User: A methionine in a loop, just ahead of a strand, marks this site on a DUF6482 family protein from Halopseudomonas. The binder is a helical miniprotein of 83 residues.

Target: MTLDELHKMASEGQIIELNVLSHEGSIYLVEAVLESRQEILKKEPGDKRPWTFRSFEEARRTLVEIPLETIDLIHHNVYDEIGPAGQSNAPKAPPMRLTYPLHT

Starting binder: SKLSDEQIDKIQFFMLDFLQYAYKNKPDKYEEYEKKFNRLAERLLKYGKKFSVSEKSINELLEKIKKNEDKEKTAEEMLRLLQ

Folding the sequences together gives this model.
């Protein structure tokens, strides 16, 4: 999903959530949640790798023209979900999130 | 004093890490911390880089965050400094 596609889909009301995924507080990705799937923001059509950002604010400012009210910052820790202990089959706490206005 | 984007990211990372800790270890206080942290998060964005605290106080807070020795005490100090 590119920024132009995200803008179009958000304008059509297809985006349920817009999330910034934080990897150890140093690498940030953008995830768009639709009714039946999630898509990661990519810089160019056909890119196989996510568009990475150096800060939350850099990601949020890149999205400033997207017609959505809020954006969530989510702590993405895949290793806690895959951990070696008996916790892998038990319900886990949902990922913690902070909700921000997308527009200032 | 102004907070840099990097300092804000470190504070936000701590808030998320602490909420995960509080969910597991302090369930009776979790909702209170969640509410306070979302309010602080909005203030970090809105007033963002203009808090009335010294760079020294911020650097001391960031060092406590990095050491990660007493999460609840660090969270309470953060809330007091950045209100």
């Amino acid at each position: 999903m590119t920024l132009d596609e995200l803008h179009k889909m958000a304008s059509e009301g297809q985006i349920i959530e817009l999330n910034v995924l934080s990897h150890e507080g140093s690498i940030y990705l953008v995830e768009a949640v639709l009714e039946s799937r999630q898509e990661i923001l990519k810089k160019e059509p056909g890119d196989k790798r996510p568009w990475t950002f150096r800060s939350f604010e850099e990601a949020r400012r890149t999205l400033v023209e997207i017609p959505l009210e809020t954006i969530d910052l989510i702590h993405h820790n895949v290793y806690d979900e895959i951990g070696p202990a008996g916790q892998s089959n038990a319900p886990k706490a949902p990922p913690m999130r902070l909700t921000y206005p997308l527009h200032t | 004093s102004k907070l840099s984007d990097e300092q804000i990211d470190k504070i936000q990372f701590f808030m998320l890490d602490f909420l995960q800790y509080a969910y597991k270890n302090k369930p009776d206080k979790y909702e209170e911390y969640e509410k306070k942290f979302n309010r602080l998060a909005e203030r970090l964005l809105k007033y963002g880089k203009k808090f009335s605290v010294s760079e020294k106080s911020i650097n001391e807070l960031l060092e406590k965050i990095k050491k990660n020795e007493d999460k609840e005490k660090t969270a309470e100090e953060m809330l007091r400094l950045l209100q």

How do they meet?

Reply: Binder helices 1 and 2 lie against the target's Met96 and the strands around Leu73, His75, Leu98 and Tyr100. Every structure and binding outcome here comes from computation, not measurement.

User: What does the binder mutation Ile11Leu do in helix 1?

Reply: Predicted binding is essentially unchanged. Neither side chain keeps any contact with the target, and the parent sequence stays as it is.

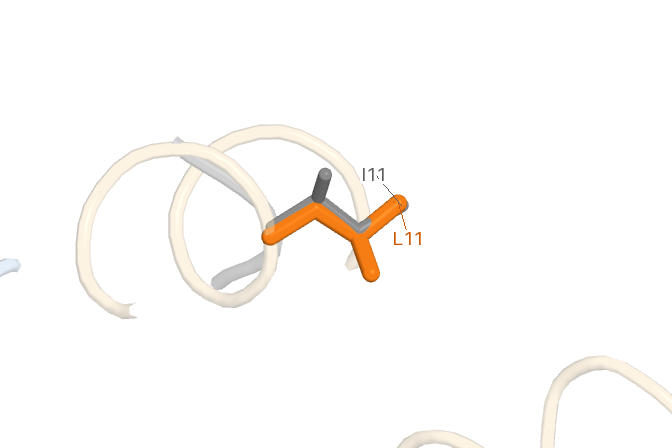
Ile11Leu, with the old side chain gray and the new one orange; target residues, blue in other close-ups, are too distant to appear. In every panel, a dashed line is a polar contact in that particular model; the text goes by what most predictions agree on, which may be fewer bonds.

User: And Leu16Ala+Asn38Ser, one in each helix?

Reply: Predicted binding is much weaker, with no reliable placement of the binder. Leu16 normally rests against the target's Leu73, His75, Met96, Arg97 and Leu98, while Asn38 hydrogen-bonds to the backbone of target Thr99. Both replacements are shorter, so either could be responsible.

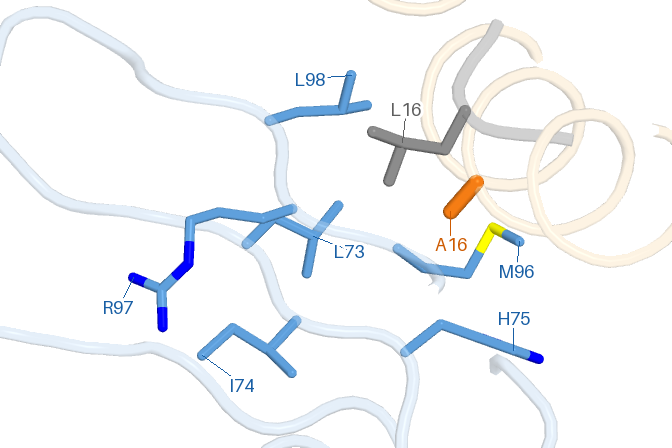
Leu16Ala beside target Leu73, His75, Met96 and Leu98.

User: What about Asn38Gln?

Reply: Predicted affinity increases. Glutamine keeps the hydrogen bond to the target's Thr99 backbone and also packs against that residue, probably thanks to its extra methylene. This design becomes the parent sequence.

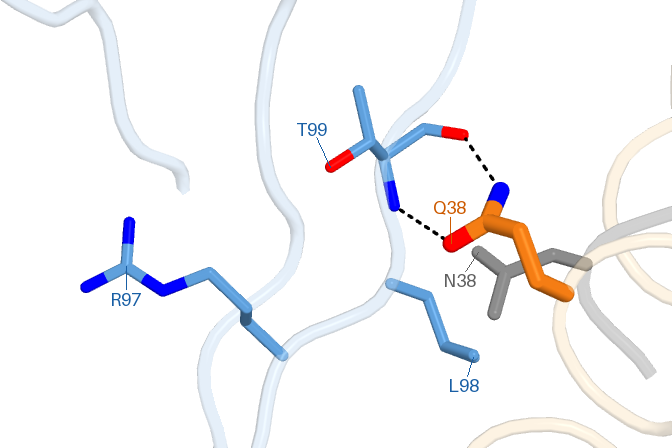
Asn38Gln with target Arg97, Leu98 and Thr99.

User: How does Asp5Gly fare, early in helix 1?

Reply: It is expected to be a weaker binder. Asp5 only grazes the target's Ser55, Glu57 and Arg61, and glycine gives up even that. Glycine's flexibility may also loosen the helix.

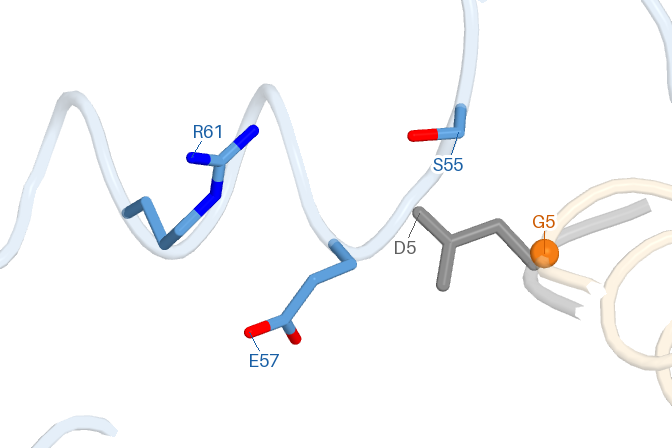
Asp5Gly near target Ser55, Glu57 and Arg61.

User: What happens with Leu16Val?

Reply: Predicted affinity decreases sharply, and the binder finds no convincing position. Valine is hydrophobic too, but shorter and branched next to the backbone, so it probably cannot match leucine's fit between the target's Leu73 and Leu98.

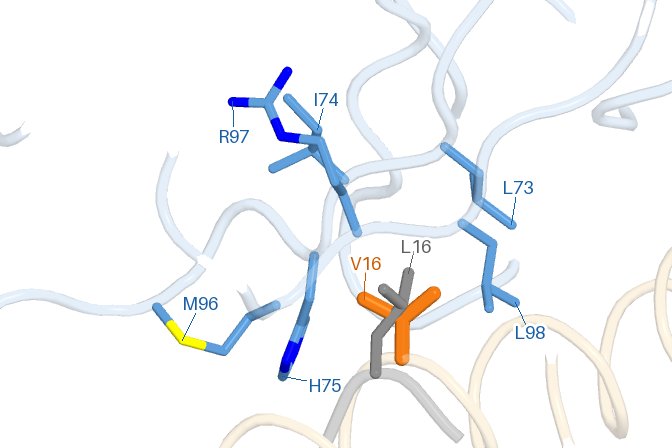
Leu16Val among target Leu73, His75, Met96 and Leu98.

User: And Ser4Thr+Gln12Pro?

Reply: The pair is predicted to destabilize the complex greatly, leaving its arrangement uncertain. Ser4, in a loop, makes no lasting contact, whereas Gln12 packs against target Leu73 and hydrogen-bonds to target Tyr100. Proline cannot supply that bond and disrupts helices, making it the likelier cause.

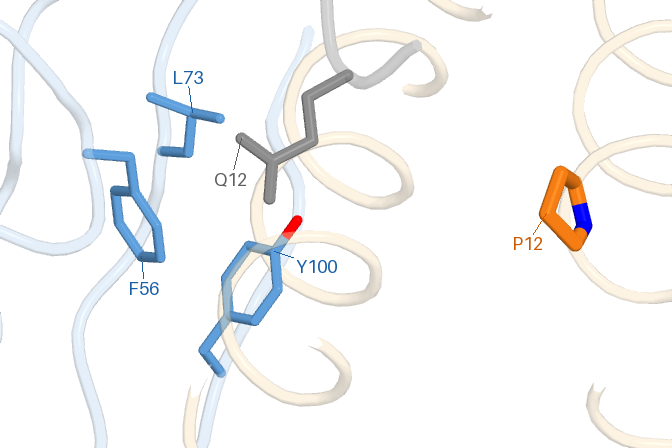
Gln12Pro, overlaid on the parent's pose, with target Phe56, Leu73 and Tyr100.

User: What does Gln12Tyr+Leu16Ile give?

Reply: A far weaker binder is expected, with no dependable docking. Tyrosine puts a bulky ring where glutamine meets target Tyr100, and isoleucine moves the branch point of the side chain facing target Leu73 and Leu98. Their effects cannot be separated.

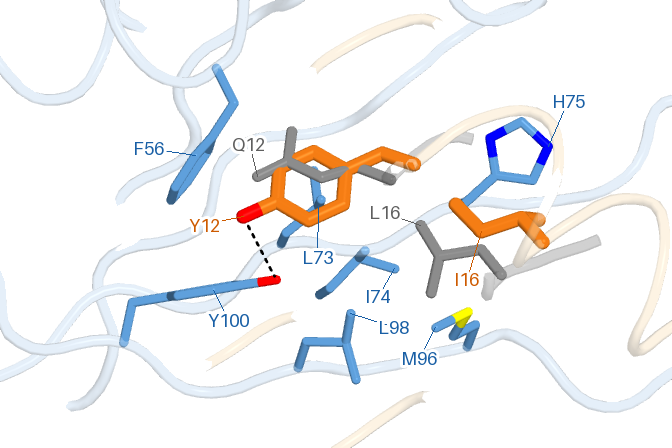
Gln12Tyr+Leu16Ile with target Phe56, Leu73, His75, Leu98 and Tyr100.

User: And Gln12Ile by itself?

Reply: Predicted binding is much weaker, and no trustworthy complex emerges. Isoleucine offers hydrophobic surface to target Leu73 but cannot hydrogen-bond to target Tyr100. The position seems to need glutamine's slender shape, its amide, or both.

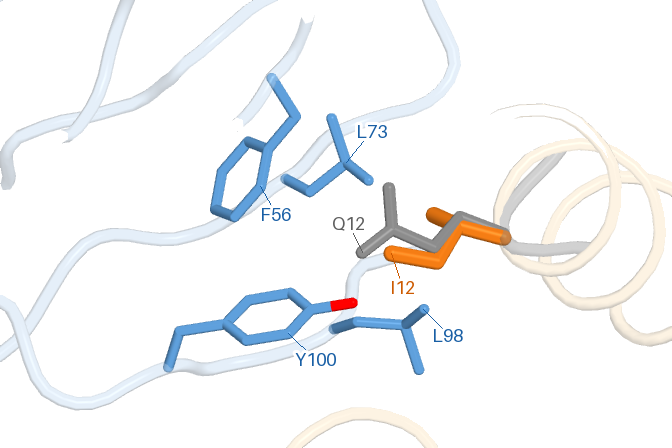
Gln12Ile, overlaid on the parent's pose, with target Phe56, Leu73, Leu98 and Tyr100.

User: What about Glu42Ile in helix 2?

Reply: This mutation is predicted to stabilize the complex, and it joins the parent sequence. Glutamate just brushes target Thr99, while isoleucine also brushes Tyr100 and Pro101. A nonpolar side chain may suit those rings better, though such light contacts explain little.

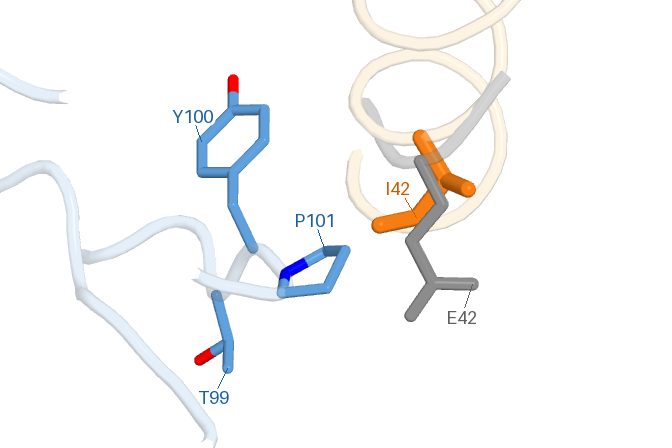
Glu42Ile beside target Thr99, Tyr100 and Pro101.

User: How does Phe13His+Ala41Met do?

Reply: Predicted affinity decreases steeply, and the binding mode is unresolved. Phe13 lies against the target's Glu24, Gly25 and His75, and Ala41 against its Leu98 and Tyr100. Histidine makes the first contact more polar, and methionine may overcrowd the second.

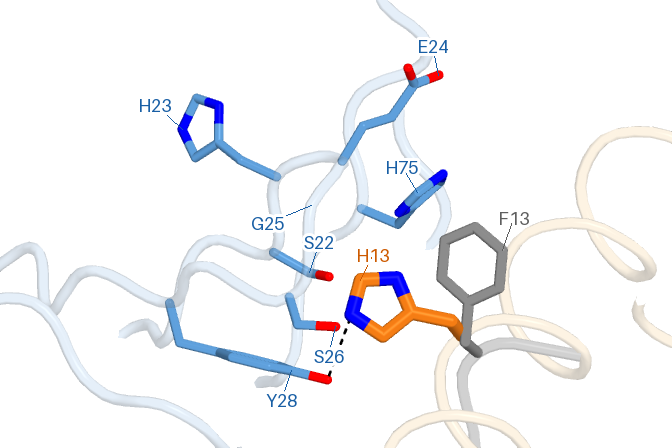
Phe13His near target Glu24, Gly25, Tyr28 and His75.

User: And Asp5Ile+Phe13Ile?

Reply: Predicted binding is stronger, and both enter the parent sequence. Ile5 only skims target Ser55. Ile13 keeps the packing on target Gly25 and His75 but loses Glu24. New hydrogen bonds link binder Asp9 to target Tyr28 and binder Asp17 to target His75. Removing the ring may let the helix settle differently, but neither mutation can be credited alone.

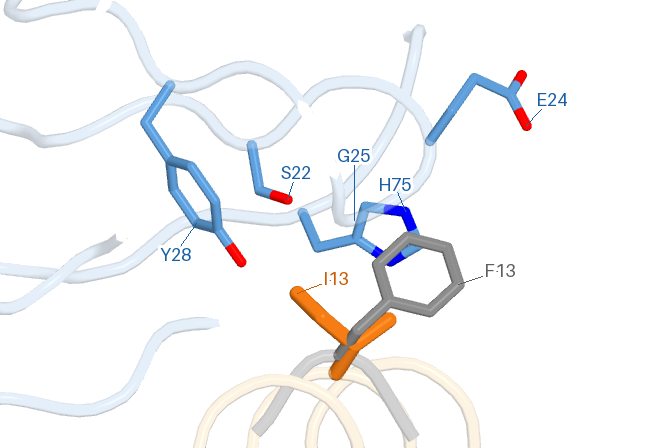
Phe13Ile with target Glu24, Gly25, Tyr28 and His75.

User: What about Gln12Gly+Asp28Glu+Glu55Gln, across three helices?

Reply: This is expected to be a much weaker binder, and it has no well-defined placement. The binder's Asp28 and Glu55 make no persistent target contact. Suspicion falls on glycine, which removes the side chain meeting target Leu73 and Tyr100.

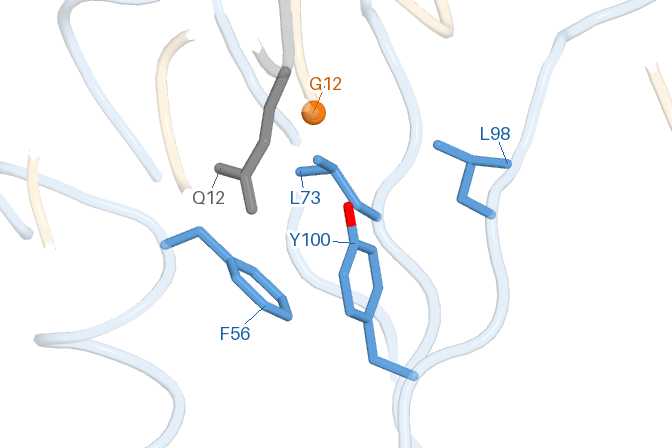
Gln12Gly with target Phe56, Leu73, Leu98 and Tyr100.

User: Does Leu82Phe, in helix 4, change anything?

Reply: Predicted affinity stays about level. Neither residue engages the target, so the parent sequence keeps leucine.

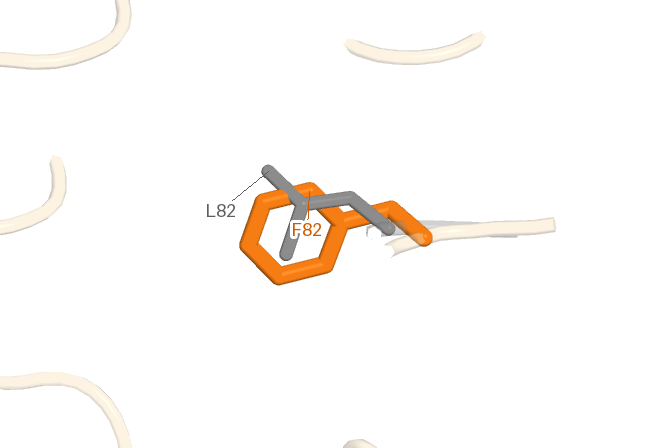
Leu82Phe, with no target residue near enough to draw.

User: And Asp9Leu+Ile13Trp+Asp17Glu, along helix 1?

Reply: Together they are predicted to destabilize the complex severely, with no credible docking. Leucine cannot reproduce Asp9's hydrogen bond to target Tyr28, tryptophan may be too large beside target Gly25, and glutamate lengthens the side chain bonded to target His75. Any of these could contribute.

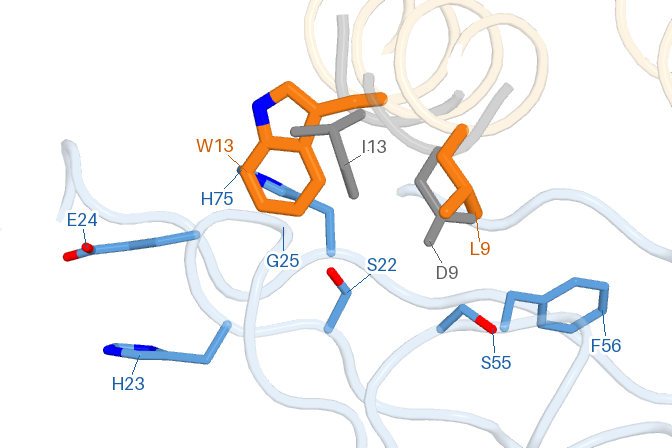
Asp9Leu and Ile13Trp near target Gly25, Ser55, Phe56 and His75.

User: What does Leu16Tyr+Tyr23Met do?

Reply: Predicted binding is far weaker, and the binder's position is unclear. Tyrosine may not fit Leu16's place among target Leu73, His75 and Leu98. Methionine, meanwhile, removes the ring that covers target Ala93, Pro94 and Met96.

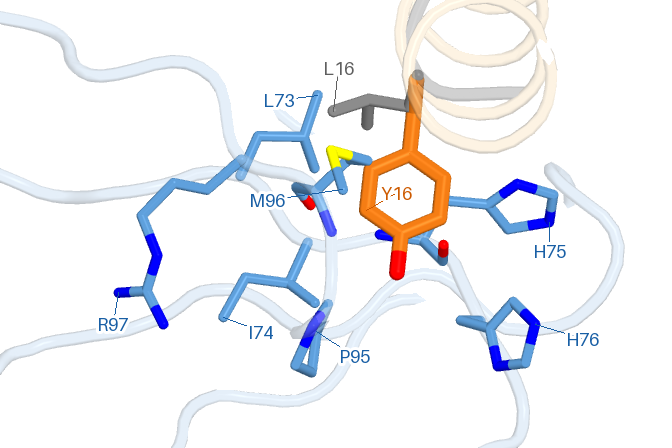
Leu16Tyr, overlaid on the parent's pose, with target Leu73, His75, Met96 and Arg97.

User: How about Phe37Leu+Ala41Val in helix 2?

Reply: Predicted affinity decreases greatly. Val41 still packs on target Leu98 and Tyr100, but Leu37 loses phenylalanine's faint contact with Leu98. Binder Gln12 gains packing on target Tyr100, while Ile13 loses target His75 and Leu45 loses target Arg60. Valine's bulk may shift the helices, though the change at 37 could also matter.

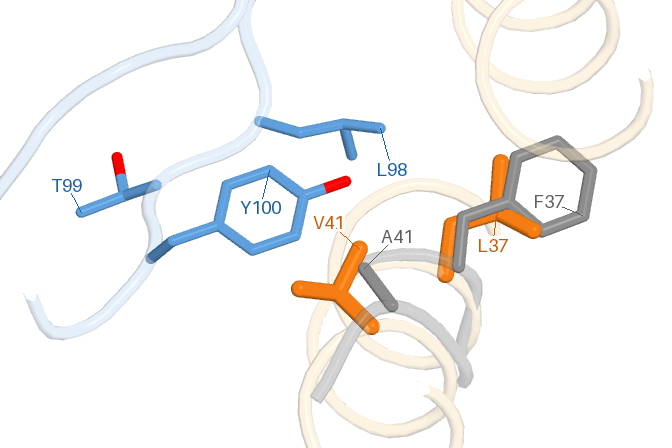
Phe37Leu+Ala41Val beside target Leu98, Thr99 and Tyr100.

User: And Ile5Asp+Arg43Lys+Tyr47Glu?

Reply: A stronger binder is expected, and this becomes the parent sequence. The restored Asp5 packs against target Glu57 and forms a salt bridge with target Arg61. Position 47 gives up its own packing on Glu57, and position 43 makes no contact either way. Binder Asp9 gains a hydrogen bond to the target's Phe56 backbone and Leu45 reaches target Thr104, while Ile13 loses target Gly25. The salt bridge plausibly helps, but its contribution is not isolated.

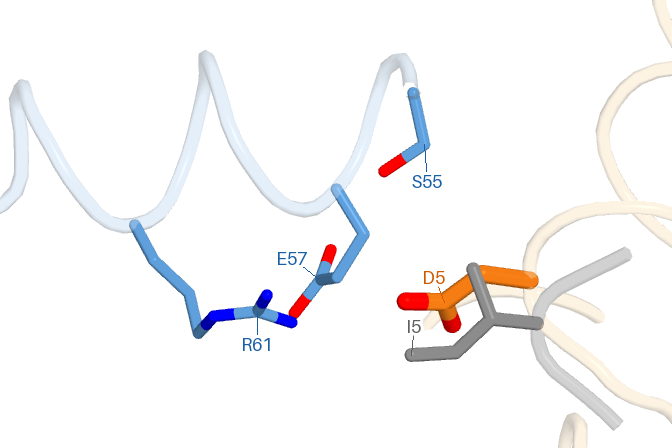
Ile5Asp with target Ser55, Glu57 and Arg61.

User: What happens with Gln38Glu?

Reply: Predicted binding is much weaker. Glutamate loses both the hydrogen bond and the packing at target Thr99, and the Asp5 salt bridge and Leu45's contact with target Thr104 also disappear. Asparagine and glutamine can donate a hydrogen bond to a backbone carbonyl and charged glutamate cannot, which may explain the difference.

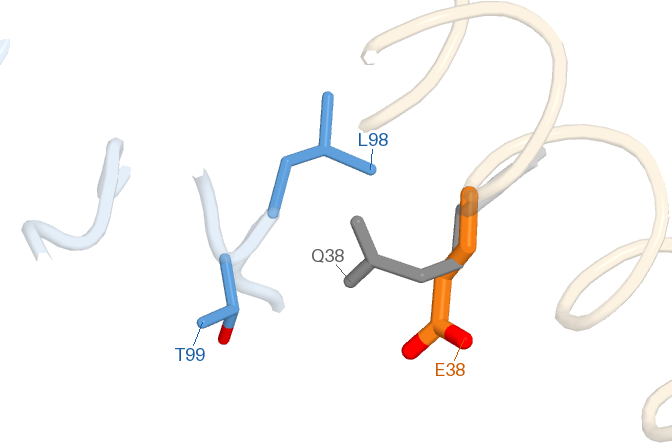
Gln38Glu beside target Leu98 and Thr99.

User: And Ala41Asn?

Reply: It is predicted to destabilize the complex heavily, leaving no reliable arrangement. Asparagine brings a larger, polar group where alanine's methyl meets target Leu98 and Tyr100. Together with the methionine and valine designs, this suggests there is little spare room.

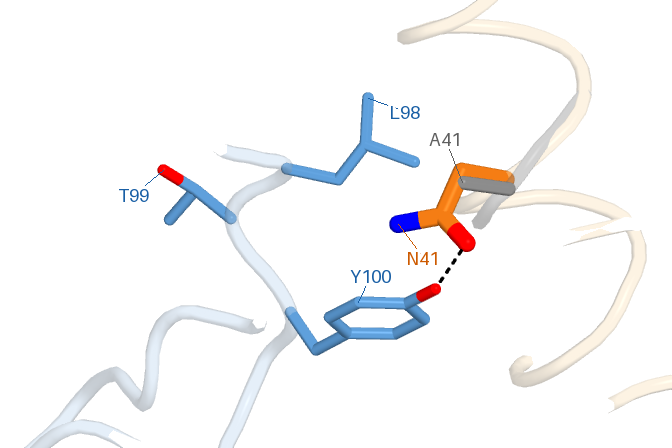
Ala41Asn against target Leu98, Thr99 and Tyr100.

User: Which design is best overall?

Reply: The one carrying Phe13Ile+Asn38Gln+Glu42Ile+Arg43Lys+Tyr47Glu, with position 5 back at aspartate. Its predicted binding is much stronger than the starting binder's, and its interface is modelled with confidence.

Final binder: SKLSDEQIDKIQIFMLDFLQYAYKNKPDKYEEYEKKFQRLAIKLLKEGKKFSVSEKSINELLEKIKKNEDKEKTAEEMLRLLQ

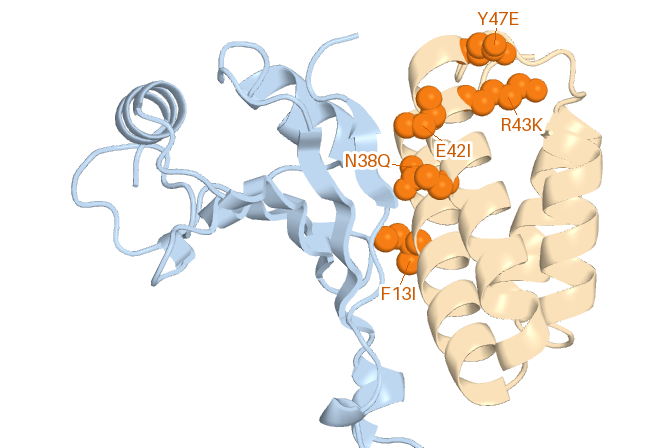
The final complex, with the target pale blue, the binder pale orange and side chains that differ from the start as orange spheres.

User: So what does this target want from a binder?

Reply: The predictions favor a closely fitted hydrophobic center. That means leucine at binder position 16, against target Leu73, His75, Met96 and Leu98, and a small alanine at 41, against target Leu98 and Tyr100. Beside these, they favor glutamine at 12 and 38, hydrogen-bonding to target Tyr100 and the Thr99 backbone respectively.

At the edges, isoleucine is favored at 42. Isoleucine at 13, Asp9 facing target Tyr28 and Phe56, and Asp5 facing target Arg61 also belong to the best design, though evidence from combined mutations is less decisive. Binder Leu19, Gln20, Tyr23 and Tyr30 cover target Met96, Met15 meets target Leu98, and Leu45 meets target Tyr100 and Pro101, but none is varied alone.

The predictions argue against replacing Gln12 or Leu16, enlarging Ala41, or placing an acid at 38 or glycine at 5. The hydrophobic swaps at 11 and 82, away from the target, make little difference.